# Reading a helical interface on a BLUF domain protein

The target is the BLUF domain protein from *Methylorubrum extorquens*.

Target sequence: MIHQLVYYSHNTVPESGRSMISNMREILSASQRNNGRDGITGFLIFDKTYFIQILEGERSRVTDTYNRIARDSRHSTATIINVRDVPARLFPNWTMGGAMRTPEVQEVYLQHGFGGTLQPNRLKSDQVISLALDLQAFEVSRRQEQKLAS

Starting binder sequence: DEEAIEALNEFIIDLTDEYLRDKLSPEELEEFKEALREILSLSREGEDKLREAFEKMREVASRYPDDAQDEIEMFLEGTYYLARRRIRRRRRQ

A model of the two together, with the target as the first chain:
Amino acid sequence: MIHQLVYYSHNTVPESGRSMISNMREILSASQRNNGRDGITGFLIFDKTYFIQILEGERSRVTDTYNRIARDSRHSTATIINVRDVPARLFPNWTMGGAMRTPEVQEVYLQHGFGGTLQPNRLKSDQVISLALDLQAFEVSRRQEQKLAS
Amino acid sequence: DEEAIEALNEFIIDLTDEYLRDKLSPEELEEFKEALREILSLSREGEDKLREAFEKMREVASRYPDDAQDEIEMFLEGTYYLARRRIRRRRRQ
């Protein structure tokens, strides 16, 4: 069984003059480094106001990873949406995937009913998982289309 | 369906405004939003016209403030690829 933890946090990338996009890239990069060490896979969904993260792996590793995230000054208070055991990883090829909410992916968001800023306190974990899976599939398809066009 | 496509286009423009309104002058913001509308309208044309419009706006936007350039890249390229995907989808039908 794989431990699956879904949480959200306020995107508190400070008004310190850094680009919001640059700080999101740093969060993703740090997650990729740390998750590789701990055998964690998952997916990050960035919105302007919030980000949502799905963590998959061995229970104690996922729990320790979440606790480190919750203490990280780059995040506001992290809030768990759901925790469960699943039979297999949903993101097995990603130490941490990620998608920013860009014009290119808005059709995917709208198909899942997300027309405005995400409201994570009203989200069910299955909605988040479904969105993340479709965002992952869109990114794979986009990369393949760009490769063929080059 | 054309009504759904237009509604999505307007949402993209509103999202662009939300991300850039405090980084661009009002004149720069309207110039950028109009360029995105043009790129989206070209999704019913050919890829050559689309690429030309994209390259022109990339040059213009390179003069916008440095601290907006990550957002400029995200919205300009994202809109271009969306429009190109719409063209290619129609060709397959």
């Amino acid at each position: 069984m794989i431990h699956q933890l879904v949480y959200y946090s306020h995107n508190t990338v400070p008004e310190s003059g850094r680009s919001m996009i640059s700080n999101m890239r740093e969060i993703l990069s740090a997650s990729q480094r740390n998750n590789g060490r701990d055998g964690i896979t998952g997916f990050l969904i960035f919105d302007k106001t919030y980000f949502i993260q799905i963590l998959e792996g061995e229970r104690s590793r996922v729990t320790d990873t979440y606790n480190r995230i919750a203490r990280d000054s780059r995040h506001s208070t992290a809030t768990i949406i759901n925790v469960r055991d699943v039979p297999a990883r949903l993101f097995p090829n990603w130490t941490m995937g990620g998608a920013m909410r860009t014009p290119e992916v808005q059709e995917v968001y709208l198909q899942h009913g997300f027309g405005g800023t995400l409201q994570p306190n009203r989200l069910k974990s299955d909605q988040v998982i479904s969105l993340a899976l479709d965002l992952q599939a869109f990114e794979v398809s986009r990369r393949q289309e760009q490769k063929l066009a080059s | 369906d054309e009504e759904a496509i237009e509604a999505l286009n307007e949402f993209i423009i509103d999202l662009t405004d939300e991300y850039l309104r405090d980084k661009l002058s009002p004149e720069e913001l309207e110039e950028f939003k109009e360029a995105l509308r043009e790129i989206l309208s070209l999704s019913r044309e050919g890829e050559d016209k689309l690429r030309e419009a994209f390259e022109k706006m990339r040059e213009v936007a390179s003069r916008y403030p440095d601290d907006a350039q990550d957002e400029i890249e995200m919205f300009l390229e994202g809109t271009y690829y969306l429009a190109r995907r719409r063209i290619r989808r129609r060709r397959r039908q």

Every structure, contact and binding effect described here was computed, not measured.

## Helix 1 near K48 and P103, helix 4 near M20

The first variant carried two substitutions in the binder's helix 1, I12→Y and Y19→F. In the starting design, which was the first current lead, I12 lay against the target's P103 and Y19 against its K48. Relative to that lead, the variant's predicted affinity was lowered, and the start was kept. The model gave no reliable placement for either new side chain. Phenylalanine lacks tyrosine's polar hydroxyl, which may have mattered beside charged K48, but the two changes were not separated.

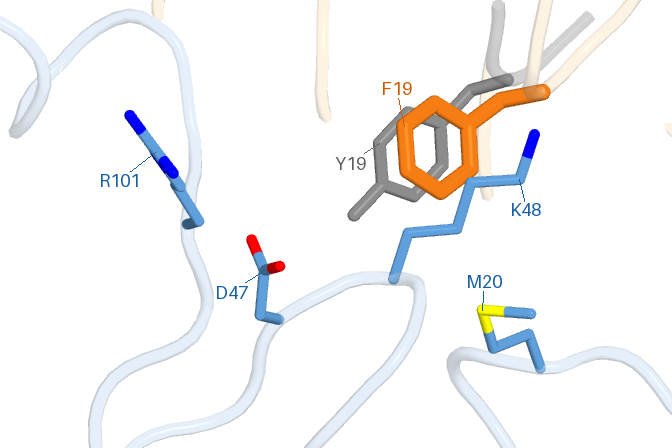
Close-up of Y19→F laid onto the earlier design's pose, with the old side chain in gray, the new one in orange and target residues M20, D47, K48 and R101 in blue. The close-ups each come from a single predicted structure, whose polar contacts are dashed; the description keeps to bonds found in a majority of the models.

The next substitution was E71→N, in helix 4. E71 only grazed the target's M20 and I21. The computed effect was a looser hold on the target, so the lead did not change. N71 could not be placed with confidence. Asparagine is polar but uncharged, so a negative charge was lost; contacts this thin do not explain why that should matter.

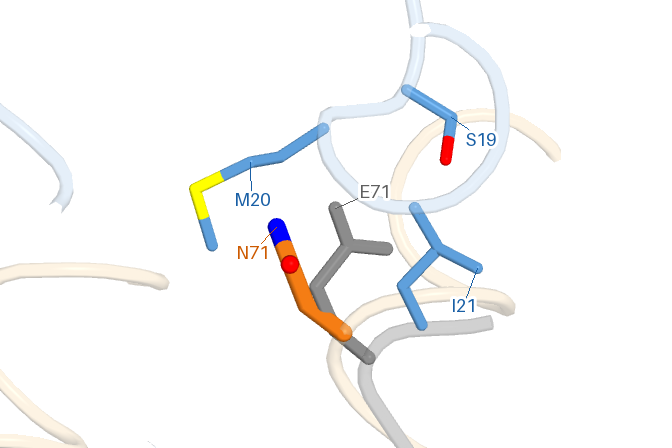
Close-up of E71→N, with target residues S19, M20 and I21.

E2→D altered a residue near the start of helix 1, where E2 had no lasting contact with the target. The variant's predicted engagement likely remained steady, and the lead stayed as it was. D2 made no lasting contact either. Both residues are acidic, and a like-for-like change away from the interface would be expected to do little.

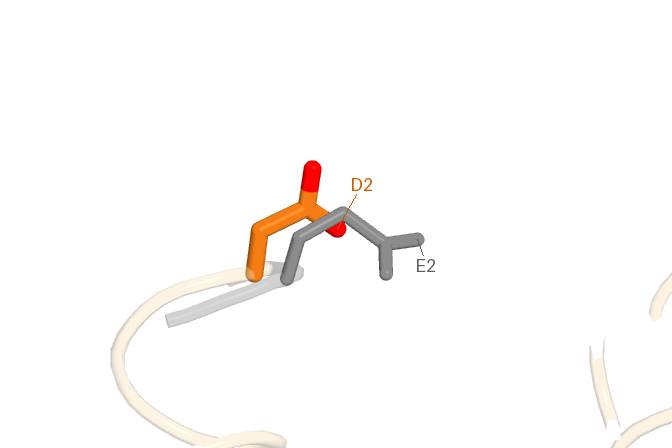
Close-up of E2→D, where no target residue is close enough to be drawn.

## The acidic patch at E104 and E145

Two helix 4 residues changed together in the next variant, Y81→S and R85→N. Y81 lay against the target's E104, while R85 hydrogen-bonded to S141 and formed a salt bridge with E145. The variant was predicted to engage the target about as strongly as the current lead did, and was not carried forward. Neither new residue had a trustworthy placement. Losing a salt bridge would ordinarily suggest a weaker hold, so the contacts do not explain this tie.

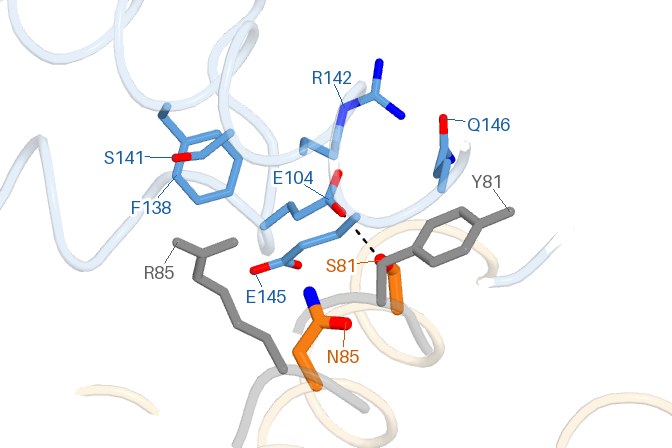
Close-up of Y81→S and R85→N, with target residues E104, F138, S141, R142, E145 and Q146.

The following variant paired I12→P in helix 1 with R89→M in helix 4. I12 rested on P103, and R89 came only marginally near E107. Predicted affinity was neither raised nor lowered appreciably, and the lead was retained. P12 still touched P103, whereas M89 had no stable contact. Elsewhere, the binder's L15 gained R101 and its L8 lost Q106. The surviving nonpolar contact at P103 may have helped keep the balance.

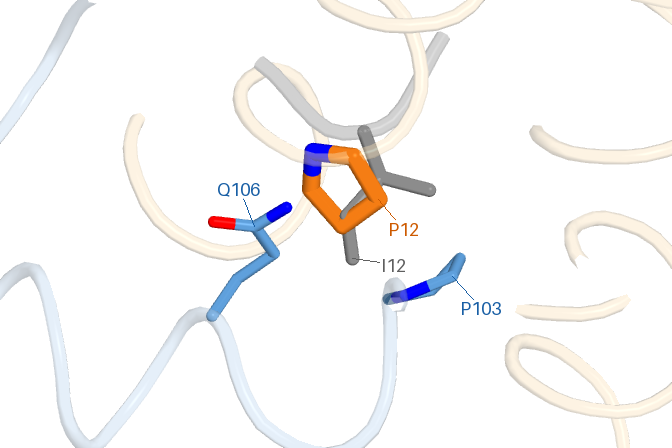
Close-up of I12→P, with target residues P103 and Q106.

## The nonpolar contacts at I21, T102 and P103

M74→G stripped the side chain from a helix 4 residue that had nestled against the target's I21 and T102. The predicted hold was looser, leaving the lead unchanged. No dependable contacts could be read for G74. Glycine has no side chain with which to cover a nonpolar residue such as I21, which is a likely reason for the loss.

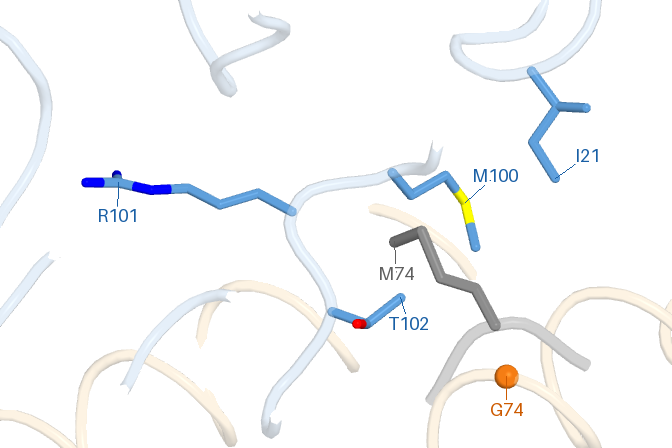
Close-up of M74→G, with target residues I21, M100, R101 and T102.

The same position changed again in a double variant, E71→I with M74→E. E71 made slight contact with M20 and I21, and M74 covered I21 and T102. The variant's engagement was predicted to have likely faded, and it was set aside. Neither new side chain settled into a clear position. A charged glutamate is a poor replacement for methionine beside nonpolar I21, though the share of the loss due to E71→I is unknown.

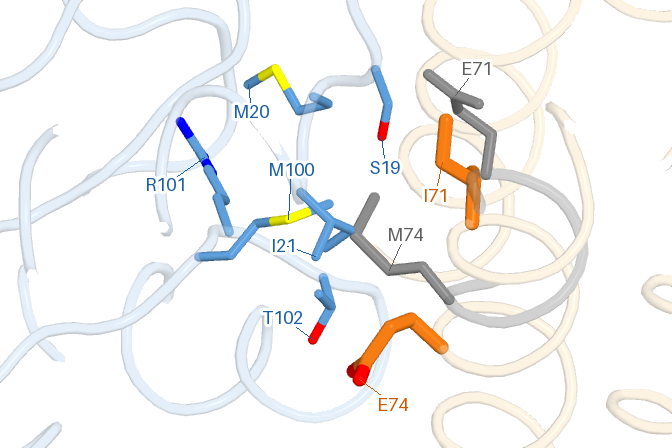
Close-up of E71→I and M74→E, with target residues S19, M20, I21, M100, R101 and T102.

I12→L tested a close relative of the original residue, which touched P103 from helix 1. The variant was predicted to engage the target less strongly than the current lead did, so isoleucine was kept. L12's position was uncertain. Leucine and isoleucine are alike in size and polarity, and the contacts do not explain the difference.

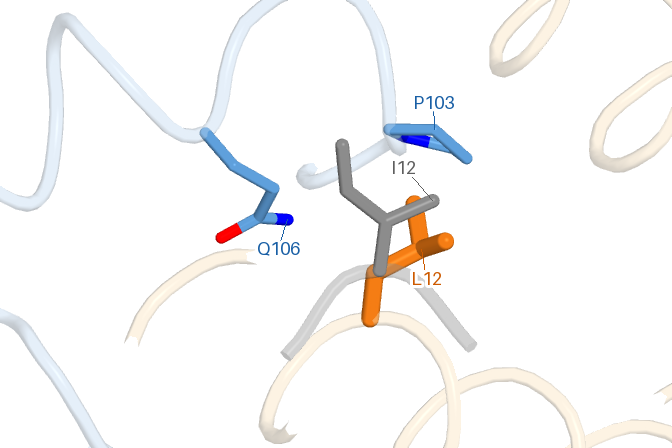
Close-up of I12→L, with target residues P103 and Q106.

## Helix 4 beside E104 and R142

Y81→P replaced the tyrosine that lay against E104. Relative to the current lead, the variant's predicted affinity was lowered, and tyrosine remained. P81 had no well-defined contacts. Proline fits poorly within a helix, which may be the reason, since serine at this position had been tolerated alongside R85→N. That penalty is not universal: I12→P was tolerated in helix 1.

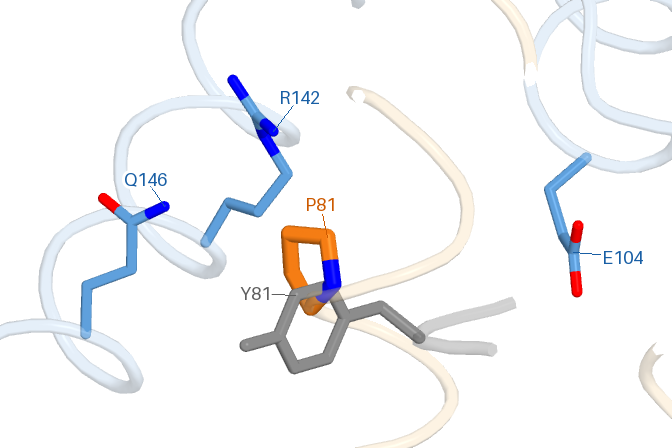
Close-up of Y81→P, with target residues E104, R142 and Q146.

I12→L returned in the next variant, this time with R85→Y. I12 touched P103; R85 hydrogen-bonded to S141 and paired with E145. The computed effect was a looser hold, and neither substitution was kept. Both new residues lacked a reliable placement. Tyrosine cannot supply arginine's positive charge to E145, but I12→L had already scored poorly alone, so no separate cost can be assigned to R85→Y.

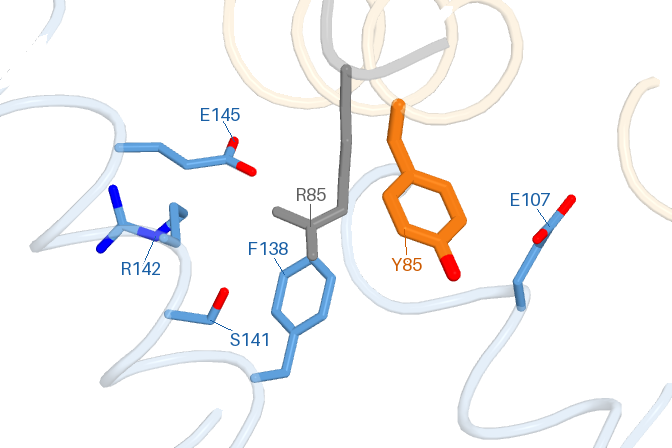
Close-up of R85→Y, with target residues E107, F138, S141, R142 and E145.

The next pair of substitutions was G78→S and Y81→R. G78 sat close to P103 and E104 with little real contact, and Y81 rested on E104. The variant's predicted engagement likely intensified, by a large margin, and both substitutions were carried forward in a new lead. S78 hydrogen-bonded to T102 and to the backbone of E104, and touched P103. R81 formed a salt bridge with E104, despite lying close to the like-charged R142. L15 also gained R101, D22 paired with K48, and E71 hydrogen-bonded to the backbone of M20, while F11 lost G115. Opposite charges at R81 and E104 offer a plausible reason, but the pair was tested together.

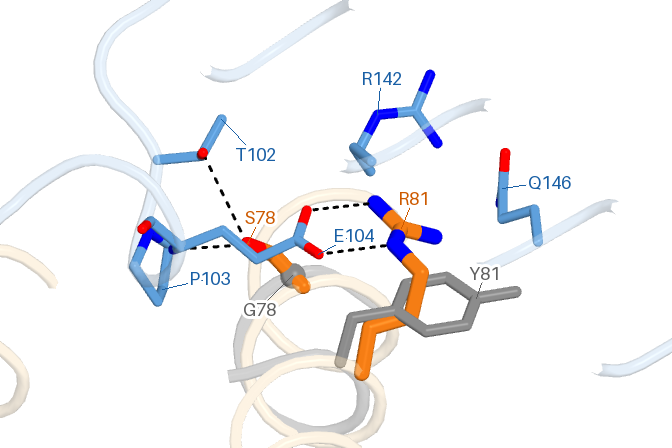
Close-up of G78→S and Y81→R, with target residues T102, P103, E104, R142 and Q146.

## Helix 1 along L110, and the glutamates facing helix 4

F11→S changed a helix 1 residue that, in the new lead, lay against the target's L110. The variant was predicted to engage the target far more strongly than the current lead did, and it became the lead in turn. S11 still touched L110. Y19 now also reached R101 and T117, while D22 lost its salt bridge with K48 and E71 its hydrogen bond to M20. A smaller side chain may suit this spot, but the contacts at position 11 do not explain so large a gain.

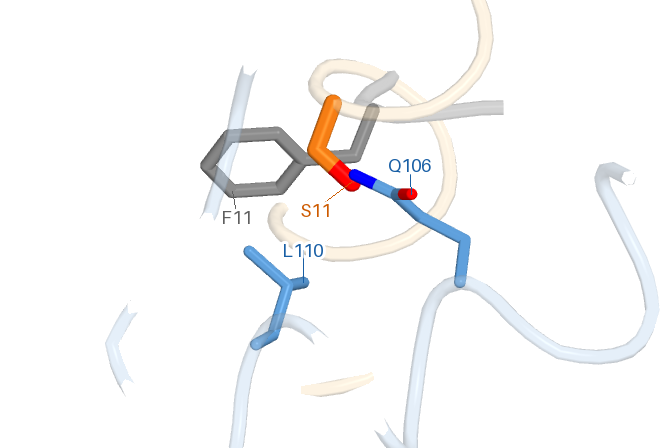
Close-up of F11→S, with target residues Q106 and L110.

L8→N in helix 1 was then combined with R85→K in helix 4. L8 touched Q106, E107 and L110; R85 now formed salt bridges with both E104 and E145. Predicted affinity was neither raised nor lowered to any clear degree, and the lead stood. N8 kept E107 and L110 but lost Q106, and K85 kept only the bridge to E145. Lysine preserves arginine's positive charge, which may account for the tolerance at position 85.

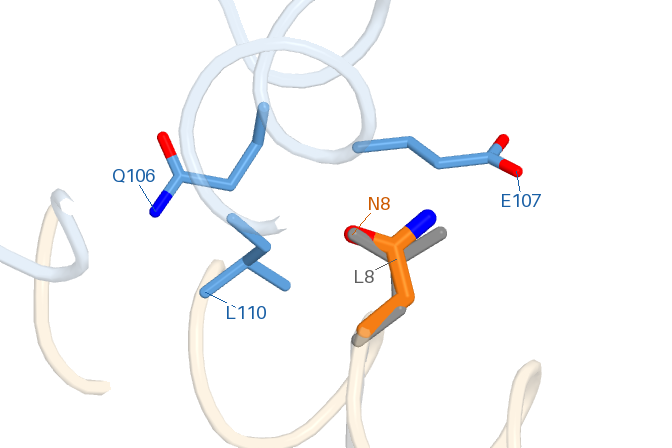
Close-up of L8→N, with target residues Q106, E107 and L110.

E71→V and R85→H came next, both in helix 4. E71 lay against M20, and R85 bridged E104 and E145. The predicted hold was much looser, and the lead was unchanged. No firm contacts emerged for V71 or H85. Histidine is mostly uncharged near neutral pH and so a weaker partner for two glutamates, though the loss of E71's charge could have contributed as well.

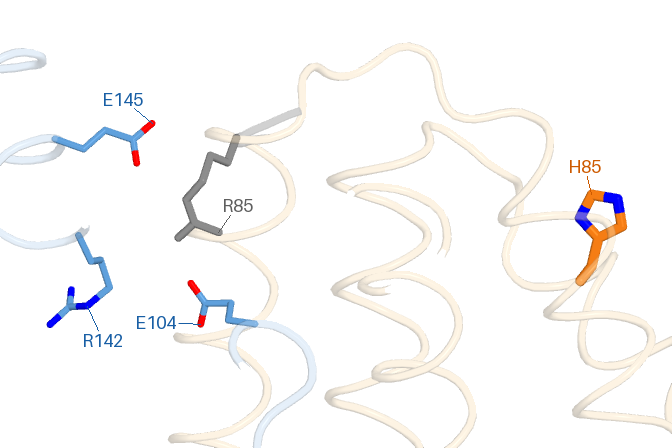
Close-up of R85→H laid onto the earlier design's pose, with target residues E104, R142 and E145.

## Position 78 and the K48 loop

S78→G reversed one of the substitutions carried forward. S78 touched P103 and hydrogen-bonded to E104, through both its side chain and its backbone. The variant's engagement was predicted to have likely remained steady, and serine stayed in the lead. G78 retained only light contact with P103 and E104. This suggests that Y81→R supplied much of the earlier joint gain, although it was never tested alone.

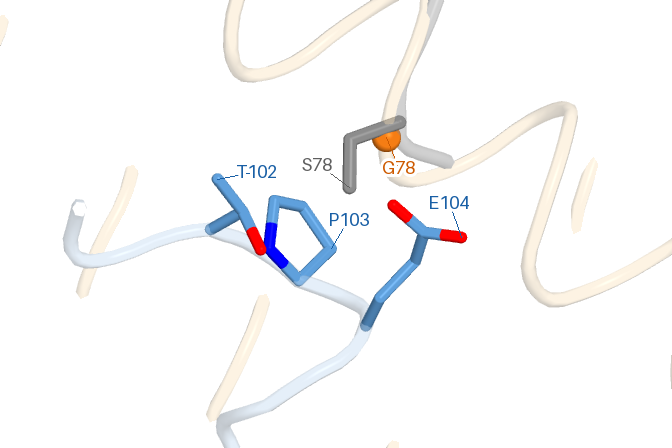
Close-up of S78→G, with target residues T102, P103 and E104.

Y19→M and M74→R were made together. Y19 hydrogen-bonded to D47 and to the backbone of K48, and also touched K48, R101 and T117; M74 covered I21, M100 and T102. The variant was predicted to engage the target less strongly than the current lead did, and was not adopted. M19 kept only K48, while R74 touched the same three residues as before. L15 gained Q106, and D22 regained its salt bridge with K48. Methionine cannot replace tyrosine's hydroxyl hydrogen bonds, a likely but unisolated reason.

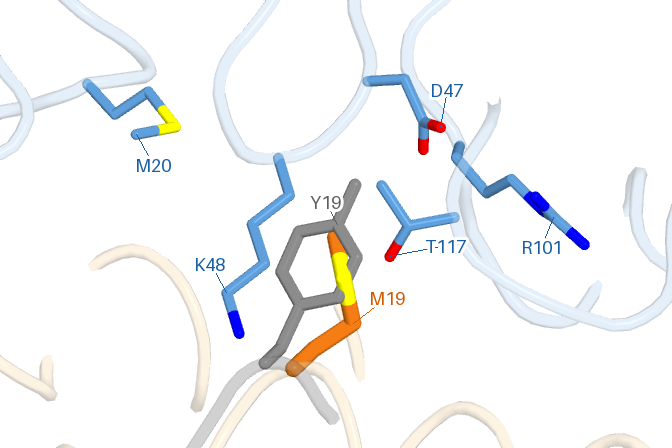
Close-up of Y19→M, with target residues M20, D47, K48, R101 and T117.

The overall best design therefore carried F11→S, G78→S and Y81→R, and was predicted to bind far better than the start.

Final binder sequence: DEEAIEALNESIIDLTDEYLRDKLSPEELEEFKEALREILSLSREGEDKLREAFEKMREVASRYPDDAQDEIEMFLESTYRLARRRIRRRRRQ

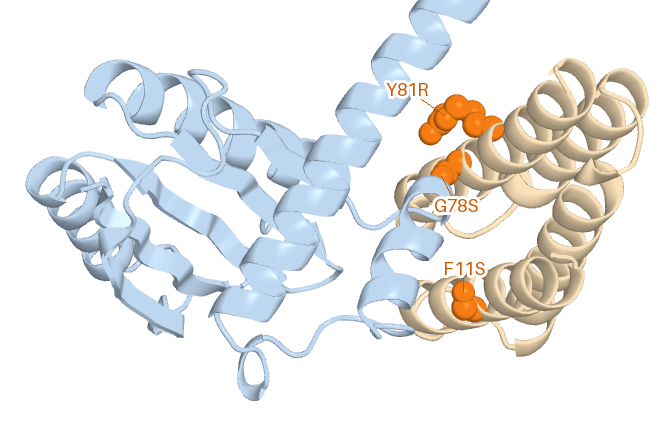
The whole final complex, with the target in pale blue, the binder in pale orange and the side chains that differ from the start as orange spheres.

## What this target wants from a binder

The predictions favor positive charge on the part of helix 4 facing the target's E104 and E145. Arginine at 81 came with a large gain, made jointly with G78→S. At 85, arginine or lysine looks safest; asparagine was tolerated in the starting design, but tyrosine and histidine appeared only in losing pairs. Proline at 81 is best avoided.

Further along helix 4, position 74 favors a nonpolar side chain such as methionine against I21, M100 and T102. Glycine there was costly alone, and glutamate and arginine featured in weaker pairs. Glutamate is favored at 71: every variant without it fared worse, though only asparagine was tested alone and the contacts give no clear reason. Position 78 accepts serine or glycine.

On helix 1, tyrosine at 19 is favored for its combination of an aromatic ring and a hydroxyl near D47 and K48, though both replacements came with other changes. Serine is strongly preferred to phenylalanine at 11, beside L110. Isoleucine is the safest choice at 12, against P103; even leucine was predicted to weaken binding, while proline was tolerated alongside R89→M. Position 8 appears more forgiving, and E2, away from the interface, offers little to gain.